# Shaping an antibody against a DUF4440 protein

Our starting design is an antibody Fv, modelled against the β-strands of a DUF4440 domain-containing protein from Microbacteriaceae.

The target: MTTRDDQGRSVDQAQEALHEAMRGGDVSHLRELLYEGLAFELPGESVIGRAADLDAHASGATRFDKLSELHRSTLEHDGHGRTSSLVDIVVFDGGHRIEARMMYRRYWSIIEGRWQVVAGSAEPSA

The starting design: VH: QVQLVESGGNVVQPGRSLRLSCTASGFTFSDYTMHWVRQAPDKGLEWVAIIIYRVDIKFYADSVKGRFTISRDNSKDTLYLQMNSLRAEDTAVYYCAKGYKGRGPYYYMDVWGQGTTVTVSS VL: DIQMTQSPSTLSASVGDRVTITCRASQSVYDLLAWYQQKPGKAPKLLIYKASNLQSGVPSRFSGSGSGTEFTLTISGLQPDDFATYYCQQAEPPSTFGQGTKVEIK

A model of the two together, with the target as the first chain:
Amino acid sequence: MTTRDDQGRSVDQAQEALHEAMRGGDVSHLRELLYEGLAFELPGESVIGRAADLDAHASGATRFDKLSELHRSTLEHDGHGRTSSLVDIVVFDGGHRIEARMMYRRYWSIIEGRWQVVAGSAEPSA
Amino acid sequence: QVQLVESGGNVVQPGRSLRLSCTASGFTFSDYTMHWVRQAPDKGLEWVAIIIYRVDIKFYADSVKGRFTISRDNSKDTLYLQMNSLRAEDTAVYYCAKGYKGRGPYYYMDVWGQGTTVTVSS
Amino acid sequence: DIQMTQSPSTLSASVGDRVTITCRASQSVYDLLAWYQQKPGKAPKLLIYKASNLQSGVPSRFSGSGSGTEFTLTISGLQPDDFATYYCQQAEPPSTFGQGTKVEIK
Repeated sequence: MTTRDDQGRSVDQAQEALHEAMRGGDVSHLRELLYEGLAFELPGESVIGRAADLDAHASGATRFDKLSELHRSTLEHDGHGRTSSLVDIVVFDGGHRIEARMMYRRYWSIIEGRWQVVAGSAEPSA
Repeated sequence: QVQLVESGGNVVQPGRSLRLSCTASGFTFSDYTMHWVRQAPDKGLEWVAIIIYRVDIKFYADSVKGRFTISRDNSKDTLYLQMNSLRAEDTAVYYCAKGYKGRGPYYYMDVWGQGTTVTVSS
Repeated sequence: DIQMTQSPSTLSASVGDRVTITCRASQSVYDLLAWYQQKPGKAPKLLIYKASNLQSGVPSRFSGSGSGTEFTLTISGLQPDDFATYYCQQAEPPSTFGQGTKVEIK
């Protein structure tokens, strides 16, 4: 299982560390895994950056009660990578419990010796 | 009007190099993921390479990895494919193609150029 | 790599026919599938994205369906402009295309 010490070894391990940080609301670890210039596309084509994502976790506006990965696909090339994850989530947001199956697609680069997400998207899946 | 125009195709001997260019207009070039796709004579489509919008992330088909390099110059709205160590199997029409903004930088190619022809023969 | 297999390879049809082209993936591609039309000497044209979404400007006689490993492109009421070769694409890098289906006049 991926730890903070192992997160920089492969994009697969970094993806696992990211999901663990999301499950636990670990803002410190999320900051290490997300590039400062992150551009992440939400459903409906809106884009958020790292600061907005970290603020949602830090404030408790977003809390994952469940994040279960059903499938993962990775590609790694010369310090760059992509990950695709099909995930069942239960998120508590603004007093509402929301259940969804999501496809997360992320592009990663090694930056300052660490795998960091630089771009990606999330959208509902059937 | 979104438009892509490829150039640089030529007839060359195996082992030589070529650089293809694709000039874009009608959209904010830097906001879009770009692709190269090729089609050998009387054959189907083969994806070649992708460069992700706003970041310098690139992926290649196994058949060209190590020999081809995709790049872009956002100041000139131009996409490039540097093709080294060319082989007979690289003979094809090469298309550049624009990805969707906002549908993930790696998905679908909604606008294609007219293509430029590369022939590699001894 | 994910292999995409189209059937049939060639299809003969008349104007007005309903035609169906299938695309099978060697492993699940979920809904990450597109369909393209290509006429001789021309670049491909996007028809369908995300398995079932019609691209802007494409006639409504084109429709797509499926998920996972089995996908279908349907043309309802074939028109003279529809005689072409059709390709499916799984879009995740490294992206792959089916071998193509040529739709010919009967």

Every structure and binding change here comes from computation, with nothing measured in the lab. Numbering is sequential along each chain.

Heavy Ile52, Ile57, Phe59 and Pro105 gather around the target's Tyr107. Light Tyr30 lies against target His71, Leu86 and Met103, while light Glu92 and Lys50 supply salt bridges. We compare each trial with the reference, the best design so far.

## Trial 1

With heavy Phe59Gln/Arg103Ser/Tyr106Arg, predicted affinity declines sharply. In the reference, heavy Phe59 rests against target Leu75, Gly81, Arg82 and Tyr107, whereas heavy Arg103 and Tyr106 make little steady contact. The variant has no reliable pose. Trading a well-packed ring for a polar amide is a plausible cause, though not isolated here.

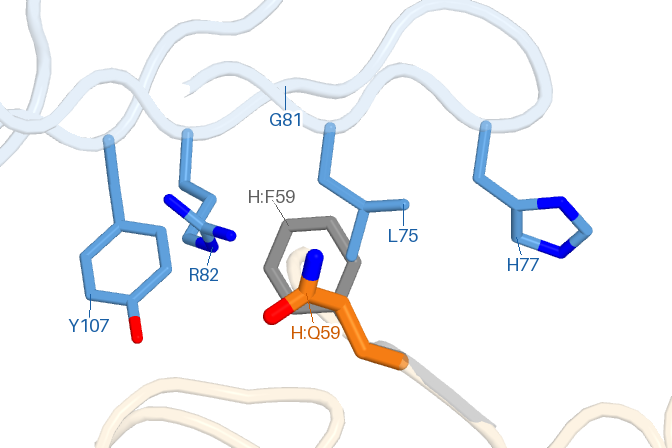
Heavy Phe59Gln overlaid on the earlier pose, with the old side chain gray, the new one orange, and target Leu75, Arg82 and Tyr107 blue. Dashes in these pictures mark polar contacts in a single prediction; some don't hold up in repeat predictions, and the text doesn't count them.

## Trial 2

Under heavy Ile57Phe/light Lys50Leu/light Pro93Phe, the interface is predicted to weaken. Heavy Ile57 fits against target His80, Tyr107 and Val118, light Lys50 pairs with target Glu123, and light Pro93's backbone bonds to target Arg82. Leucine cannot keep the salt bridge, and the rings may crowd their sites, but the new pose is too uncertain to tell.

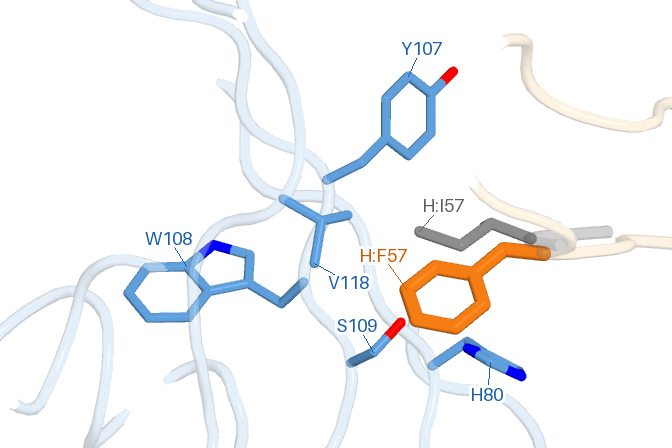
Heavy Ile57Phe laid onto the earlier pose, near target His80, Tyr107 and Val118.

## Trial 3

For this binder, heavy Asp56Thr/Gly102Lys/Tyr106Val is expected to hinder binding badly. Heavy Asp56 only grazes target His80, the other two have no stable contact, and the variant cannot be placed with confidence. Contacts don't explain this loss; perhaps CDR-H3 changes shape.

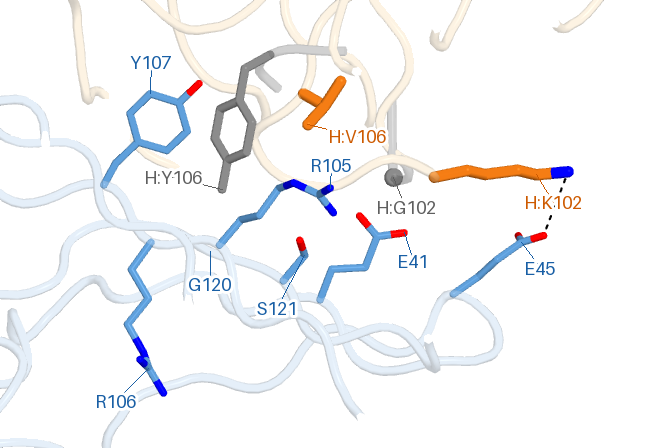
Heavy Tyr106Val and Gly102Lys, with target Glu41, Arg105 and Tyr107.

## Trial 4

After heavy Phe59Leu, the binder shows a large loss in predicted affinity. No dependable pose remains, and this time a single substitution is responsible. Leucine is still hydrophobic, so we can infer that the patch around target Leu75, Arg82 and Tyr107 favors the reach and flat face of phenylalanine.

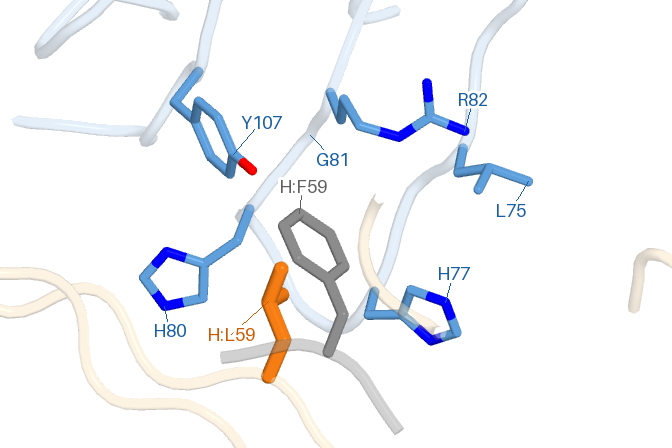
Heavy Phe59Leu among target Leu75, Gly81, Arg82 and Tyr107.

## Trial 5

The computed outcome of heavy Asp56Tyr/light Asp31Val/light Glu92Tyr is a severe loss of engagement. Both aspartates are peripheral, but light Glu92 forms salt bridges with target Arg82 and Arg105 and a hydrogen bond with target Ser84. The variant's pose is unresolved. Removing the acid from between those arginines is the likeliest explanation.

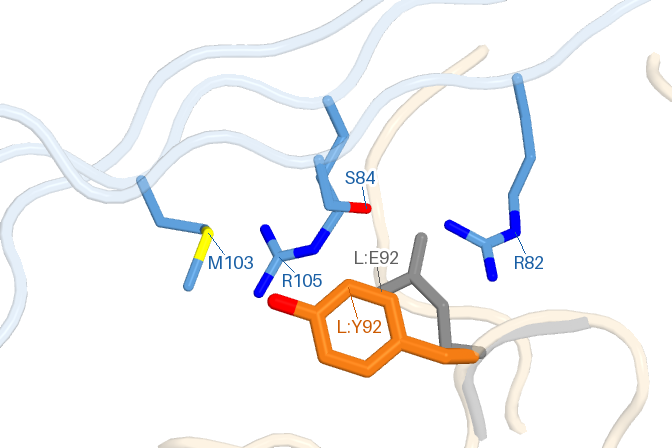
Light Glu92Tyr superimposed on the earlier pose, beside target Arg82, Ser84 and Arg105.

## Trial 6

Due to heavy Ile50Asn/heavy Gly102Lys/light Leu32Phe, the modelled interaction is undermined. Only light Leu32 has a steady contact to lose, against target Arg105. A ring may be too bulky there, or the heavy substitutions may disturb their loops. Without a trustworthy pose, we cannot choose.

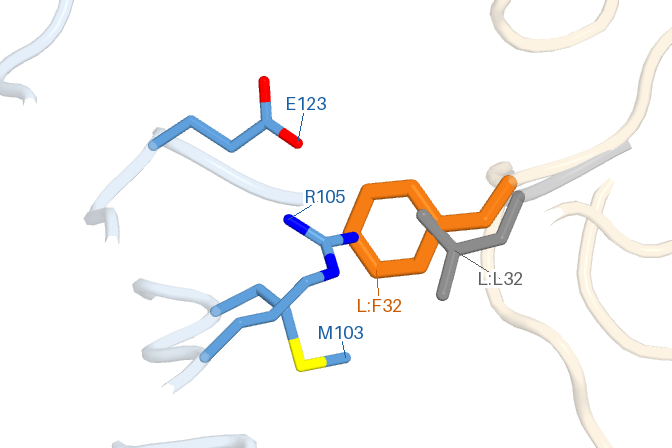
Light Leu32Phe placed on the earlier pose, near target Met103, Arg105 and Glu123.

## Trial 7

With heavy Tyr53His/light Tyr30Asp/light Pro93Lys, predicted affinity falls steeply. Heavy Tyr53 merely brushes target Ala39, but light Tyr30 hydrogen-bonds to target His71 and covers a hydrophobic patch that aspartate would suit poorly. Light Lys93 would also bring positive charge near target Arg82. Both are inferences, since no convincing pose emerges.

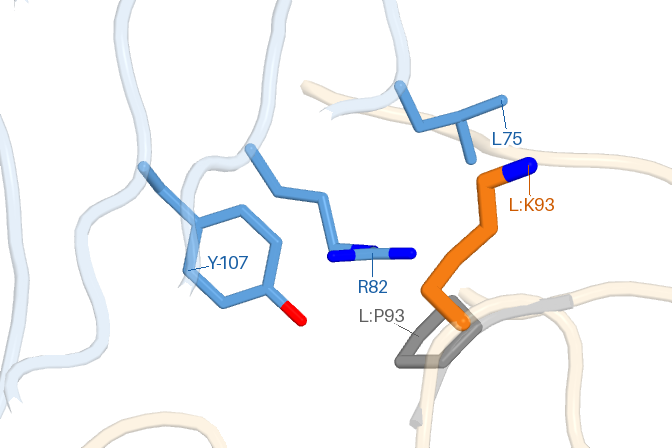
Light Pro93Lys overlaid on the earlier pose, with target Leu75, Arg82 and Tyr107.

## Trial 8

Under heavy Ile52Val/heavy Pro105Phe/light Pro93Glu, the interface is predicted to strengthen, and this becomes our reference. Heavy Val52 still touches target Tyr107. Where heavy Pro105 met only that tyrosine, phenylalanine also spreads across target Arg105, Arg106, Gly120 and Ser121. Light position 93 gives up its backbone bond to target Arg82, and light Glu92 takes it over. The broader packing probably helps, although it is not tested alone.

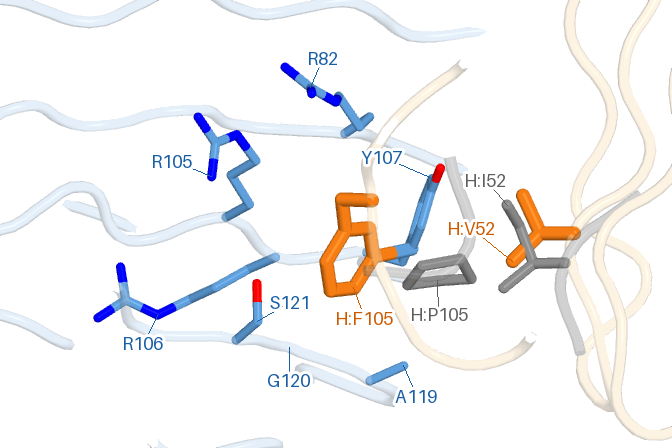
Heavy Pro105Phe and Ile52Val, with target Arg105, Tyr107, Gly120 and Ser121.

## Trial 9

For this binder, light Lys50Arg is expected to help binding, and we carry it forward. Curiously, the lysine's salt bridge to target Glu123 disappears, and the arginine finds no steady partner. Meanwhile, heavy Arg103 gains a salt bridge to target Glu41, and heavy Gly104 a backbone bond to target Tyr107. The benefit may therefore be indirect, through how CDR-H3 settles.

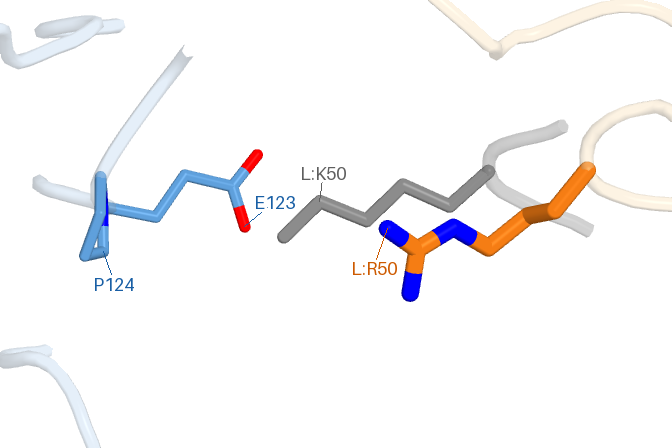
Light Lys50Arg beside target Glu123 and Pro124.

## Trial 10

After heavy Phe59Tyr/light Tyr30Phe/light Pro94Ile, the binder loses much of its predicted affinity. In the reference, light Tyr30 touches target Met103, light Pro94 touches target Leu75, and heavy Phe59 now also reaches target His77. The variant's placement is uncertain. Even an added hydroxyl may be unwelcome at heavy 59, though the light substitutions could be responsible.

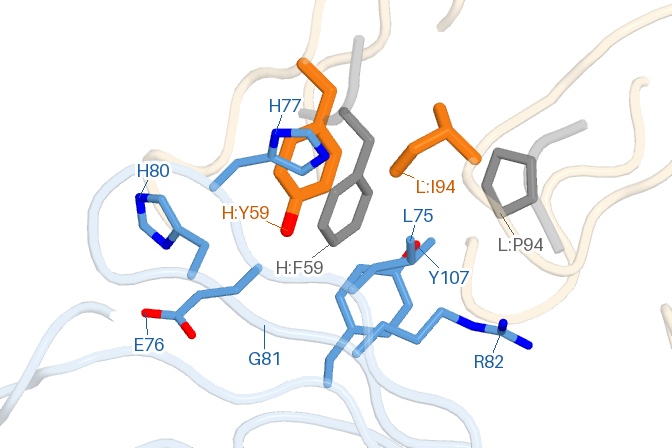
Heavy Phe59Tyr and light Pro94Ile, near target Leu75, His77, Arg82 and Tyr107.

## Trial 11

The computed outcome of heavy Gly104Leu is a large loss. Glycine's backbone bonds to target Tyr107; leucine instead bonds to target Glu41 and leans on target Ala39. Heavy Ile57 also loses target His80, and heavy Tyr107 its hydrogen bond to target Arg82. In this loop sequence, the added side chain seems to displace the binder.

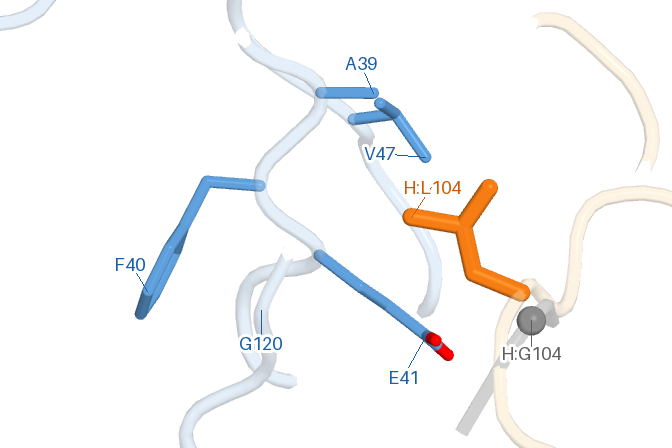
Heavy Gly104Leu near target Ala39 and Glu41, with the old binder laid onto the new pose.

## Trial 12

Due to heavy Arg103Gly/heavy Gly104Leu/light Glu92Asp, the modelled interaction is reinforced, giving us a new reference. Here heavy Leu104 keeps the backbone bond to target Tyr107 and packs against it too. Heavy Gly103 surrenders the salt bridges to target Glu41 and Glu45. Light Asp92 lets go of target Ser84 but retains target Arg82 and Arg105.

So the same leucine fares differently in new company. Perhaps the neighboring glycine restores flexibility that the loop needs, although the shorter acid may contribute.

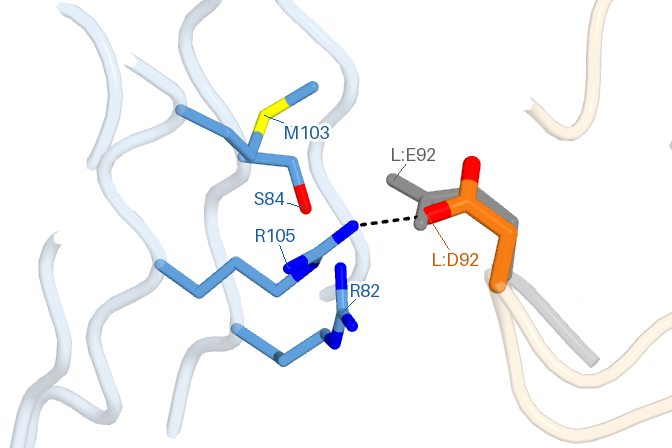
Light Glu92Asp with target Arg82, Ser84 and Arg105.

## Trial 13

With heavy Phe59Ile/light Tyr30His/light Arg50Phe, predicted affinity drops sharply. Of the broad patch under heavy Phe59, isoleucine keeps only target Tyr107. Light His30 still touches target Met103, but light Phe50 forfeits the salt bridge to target Glu123 that arginine makes in this reference. New contacts around target Val118 and Ala119 apparently cannot compensate.

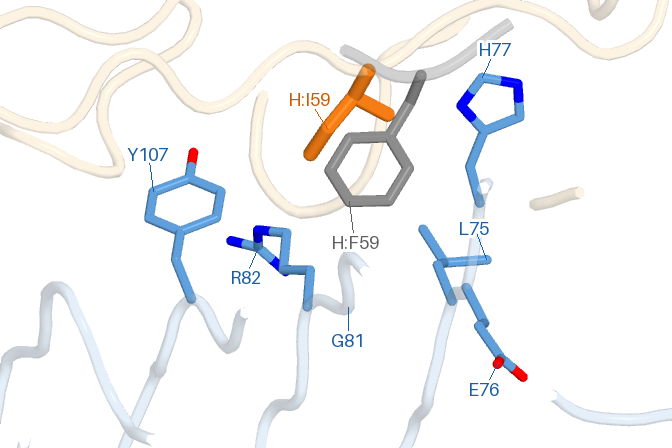
Heavy Phe59Ile among target Leu75, His77, Arg82 and Tyr107.

## Trial 14

Under heavy Arg54His/light Arg50Lys/light Pro94Leu, the interface is predicted to grow stronger, and we keep all three. Heavy position 54 loses a glancing contact with target Ala39, and the restored light Lys50 only skims target Glu123. Light Leu94, like the proline, meets target Leu75. It may fit that hydrophobic neighbor better, but the contacts do not clearly explain the gain.

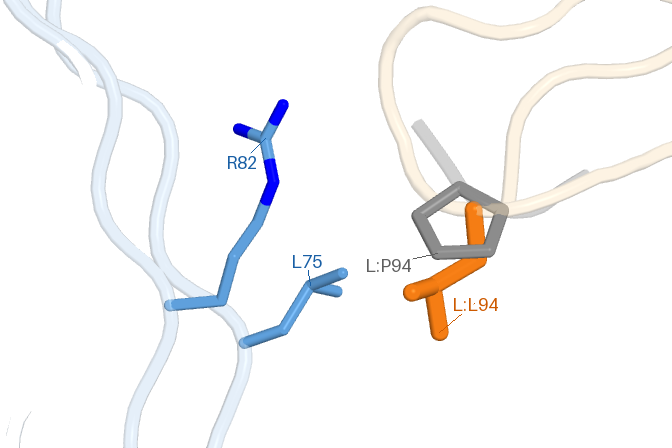
Light Pro94Leu beside target Leu75 and Arg82.

## Trial 15

For this binder, heavy Phe105Tyr/heavy Tyr106Gln/light Asp92Glu is expected to hinder binding greatly. Heavy Tyr105 leaves phenylalanine's broad seat for target Glu123, while heavy Gln106 moves in to bond with target Tyr107 and heavy Leu104 loses its backbone bond there. Light Glu92 adds polar contacts with target Ser73 and Arg105, yet these seem not to offset the rearranged CDR-H3.

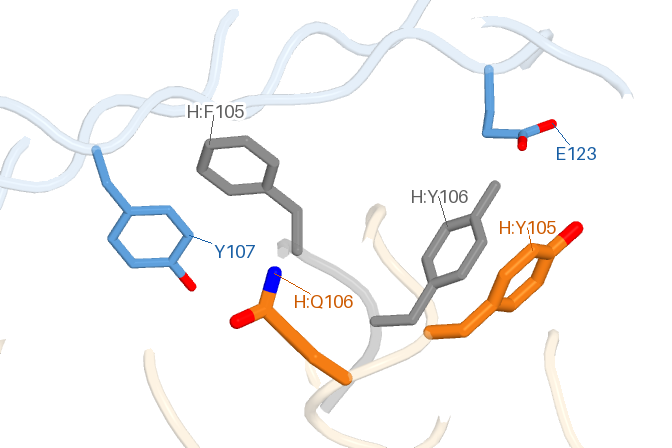
Heavy Phe105Tyr and Tyr106Gln with target Tyr107 and Glu123, the old binder laid onto the new pose.

## What this target wants

The best design comes from trial 14, with a confidently modelled interface and far better predicted binding than the start. It carries heavy Ile52Val/Arg54His/Arg103Gly/Gly104Leu/Pro105Phe and light Glu92Asp/Pro93Glu/Pro94Leu.

Its sequence: VH: QVQLVESGGNVVQPGRSLRLSCTASGFTFSDYTMHWVRQAPDKGLEWVAIIVYHVDIKFYADSVKGRFTISRDNSKDTLYLQMNSLRAEDTAVYYCAKGYKGGLFYYYMDVWGQGTTVTVSS VL: DIQMTQSPSTLSASVGDRVTITCRASQSVYDLLAWYQQKPGKAPKLLIYKASNLQSGVPSRFSGSGSGTEFTLTISGLQPDDFATYYCQQADELSTFGQGTKVEIK

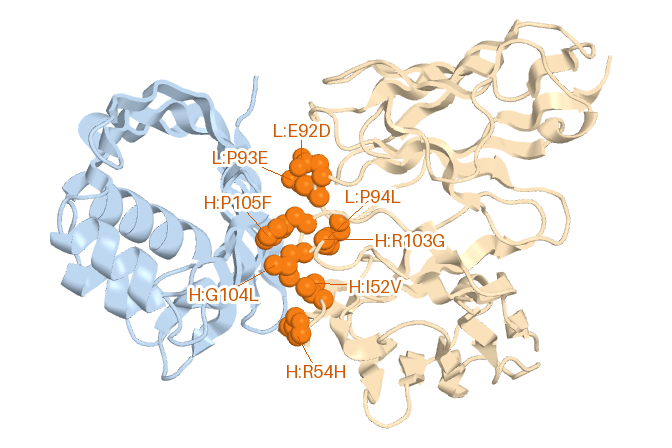
The final complex, target pale blue and binder pale orange, with side chains that differ from the start as orange spheres.

The predictions favor hydrophobic packing around the target's Tyr107 and Arg82. Phenylalanine at heavy 59 has the firmest support, since every variant replacing it fares far worse. Phenylalanine also suits heavy 105, with aliphatic residues at heavy 52 and 57. Leucine at heavy 104 succeeds only in the company of heavy Gly103 and light Asp92.

On the light chain, they favor an acid at 92 near the target's arginines, glutamate at 93 bonding to target Ser73, leucine at 94 against target Leu75, and tyrosine at 30 over target Met103. Salt bridges to target Glu41 and Glu123 appear dispensable.

Above all, the predictions argue against replacing heavy Phe59. More tentatively, since these substitutions come only in groups, they discourage adding a hydroxyl to heavy Phe105, removing the acid at light 92, or altering heavy Gly102 and Tyr106, which may matter for loop shape despite little direct contact.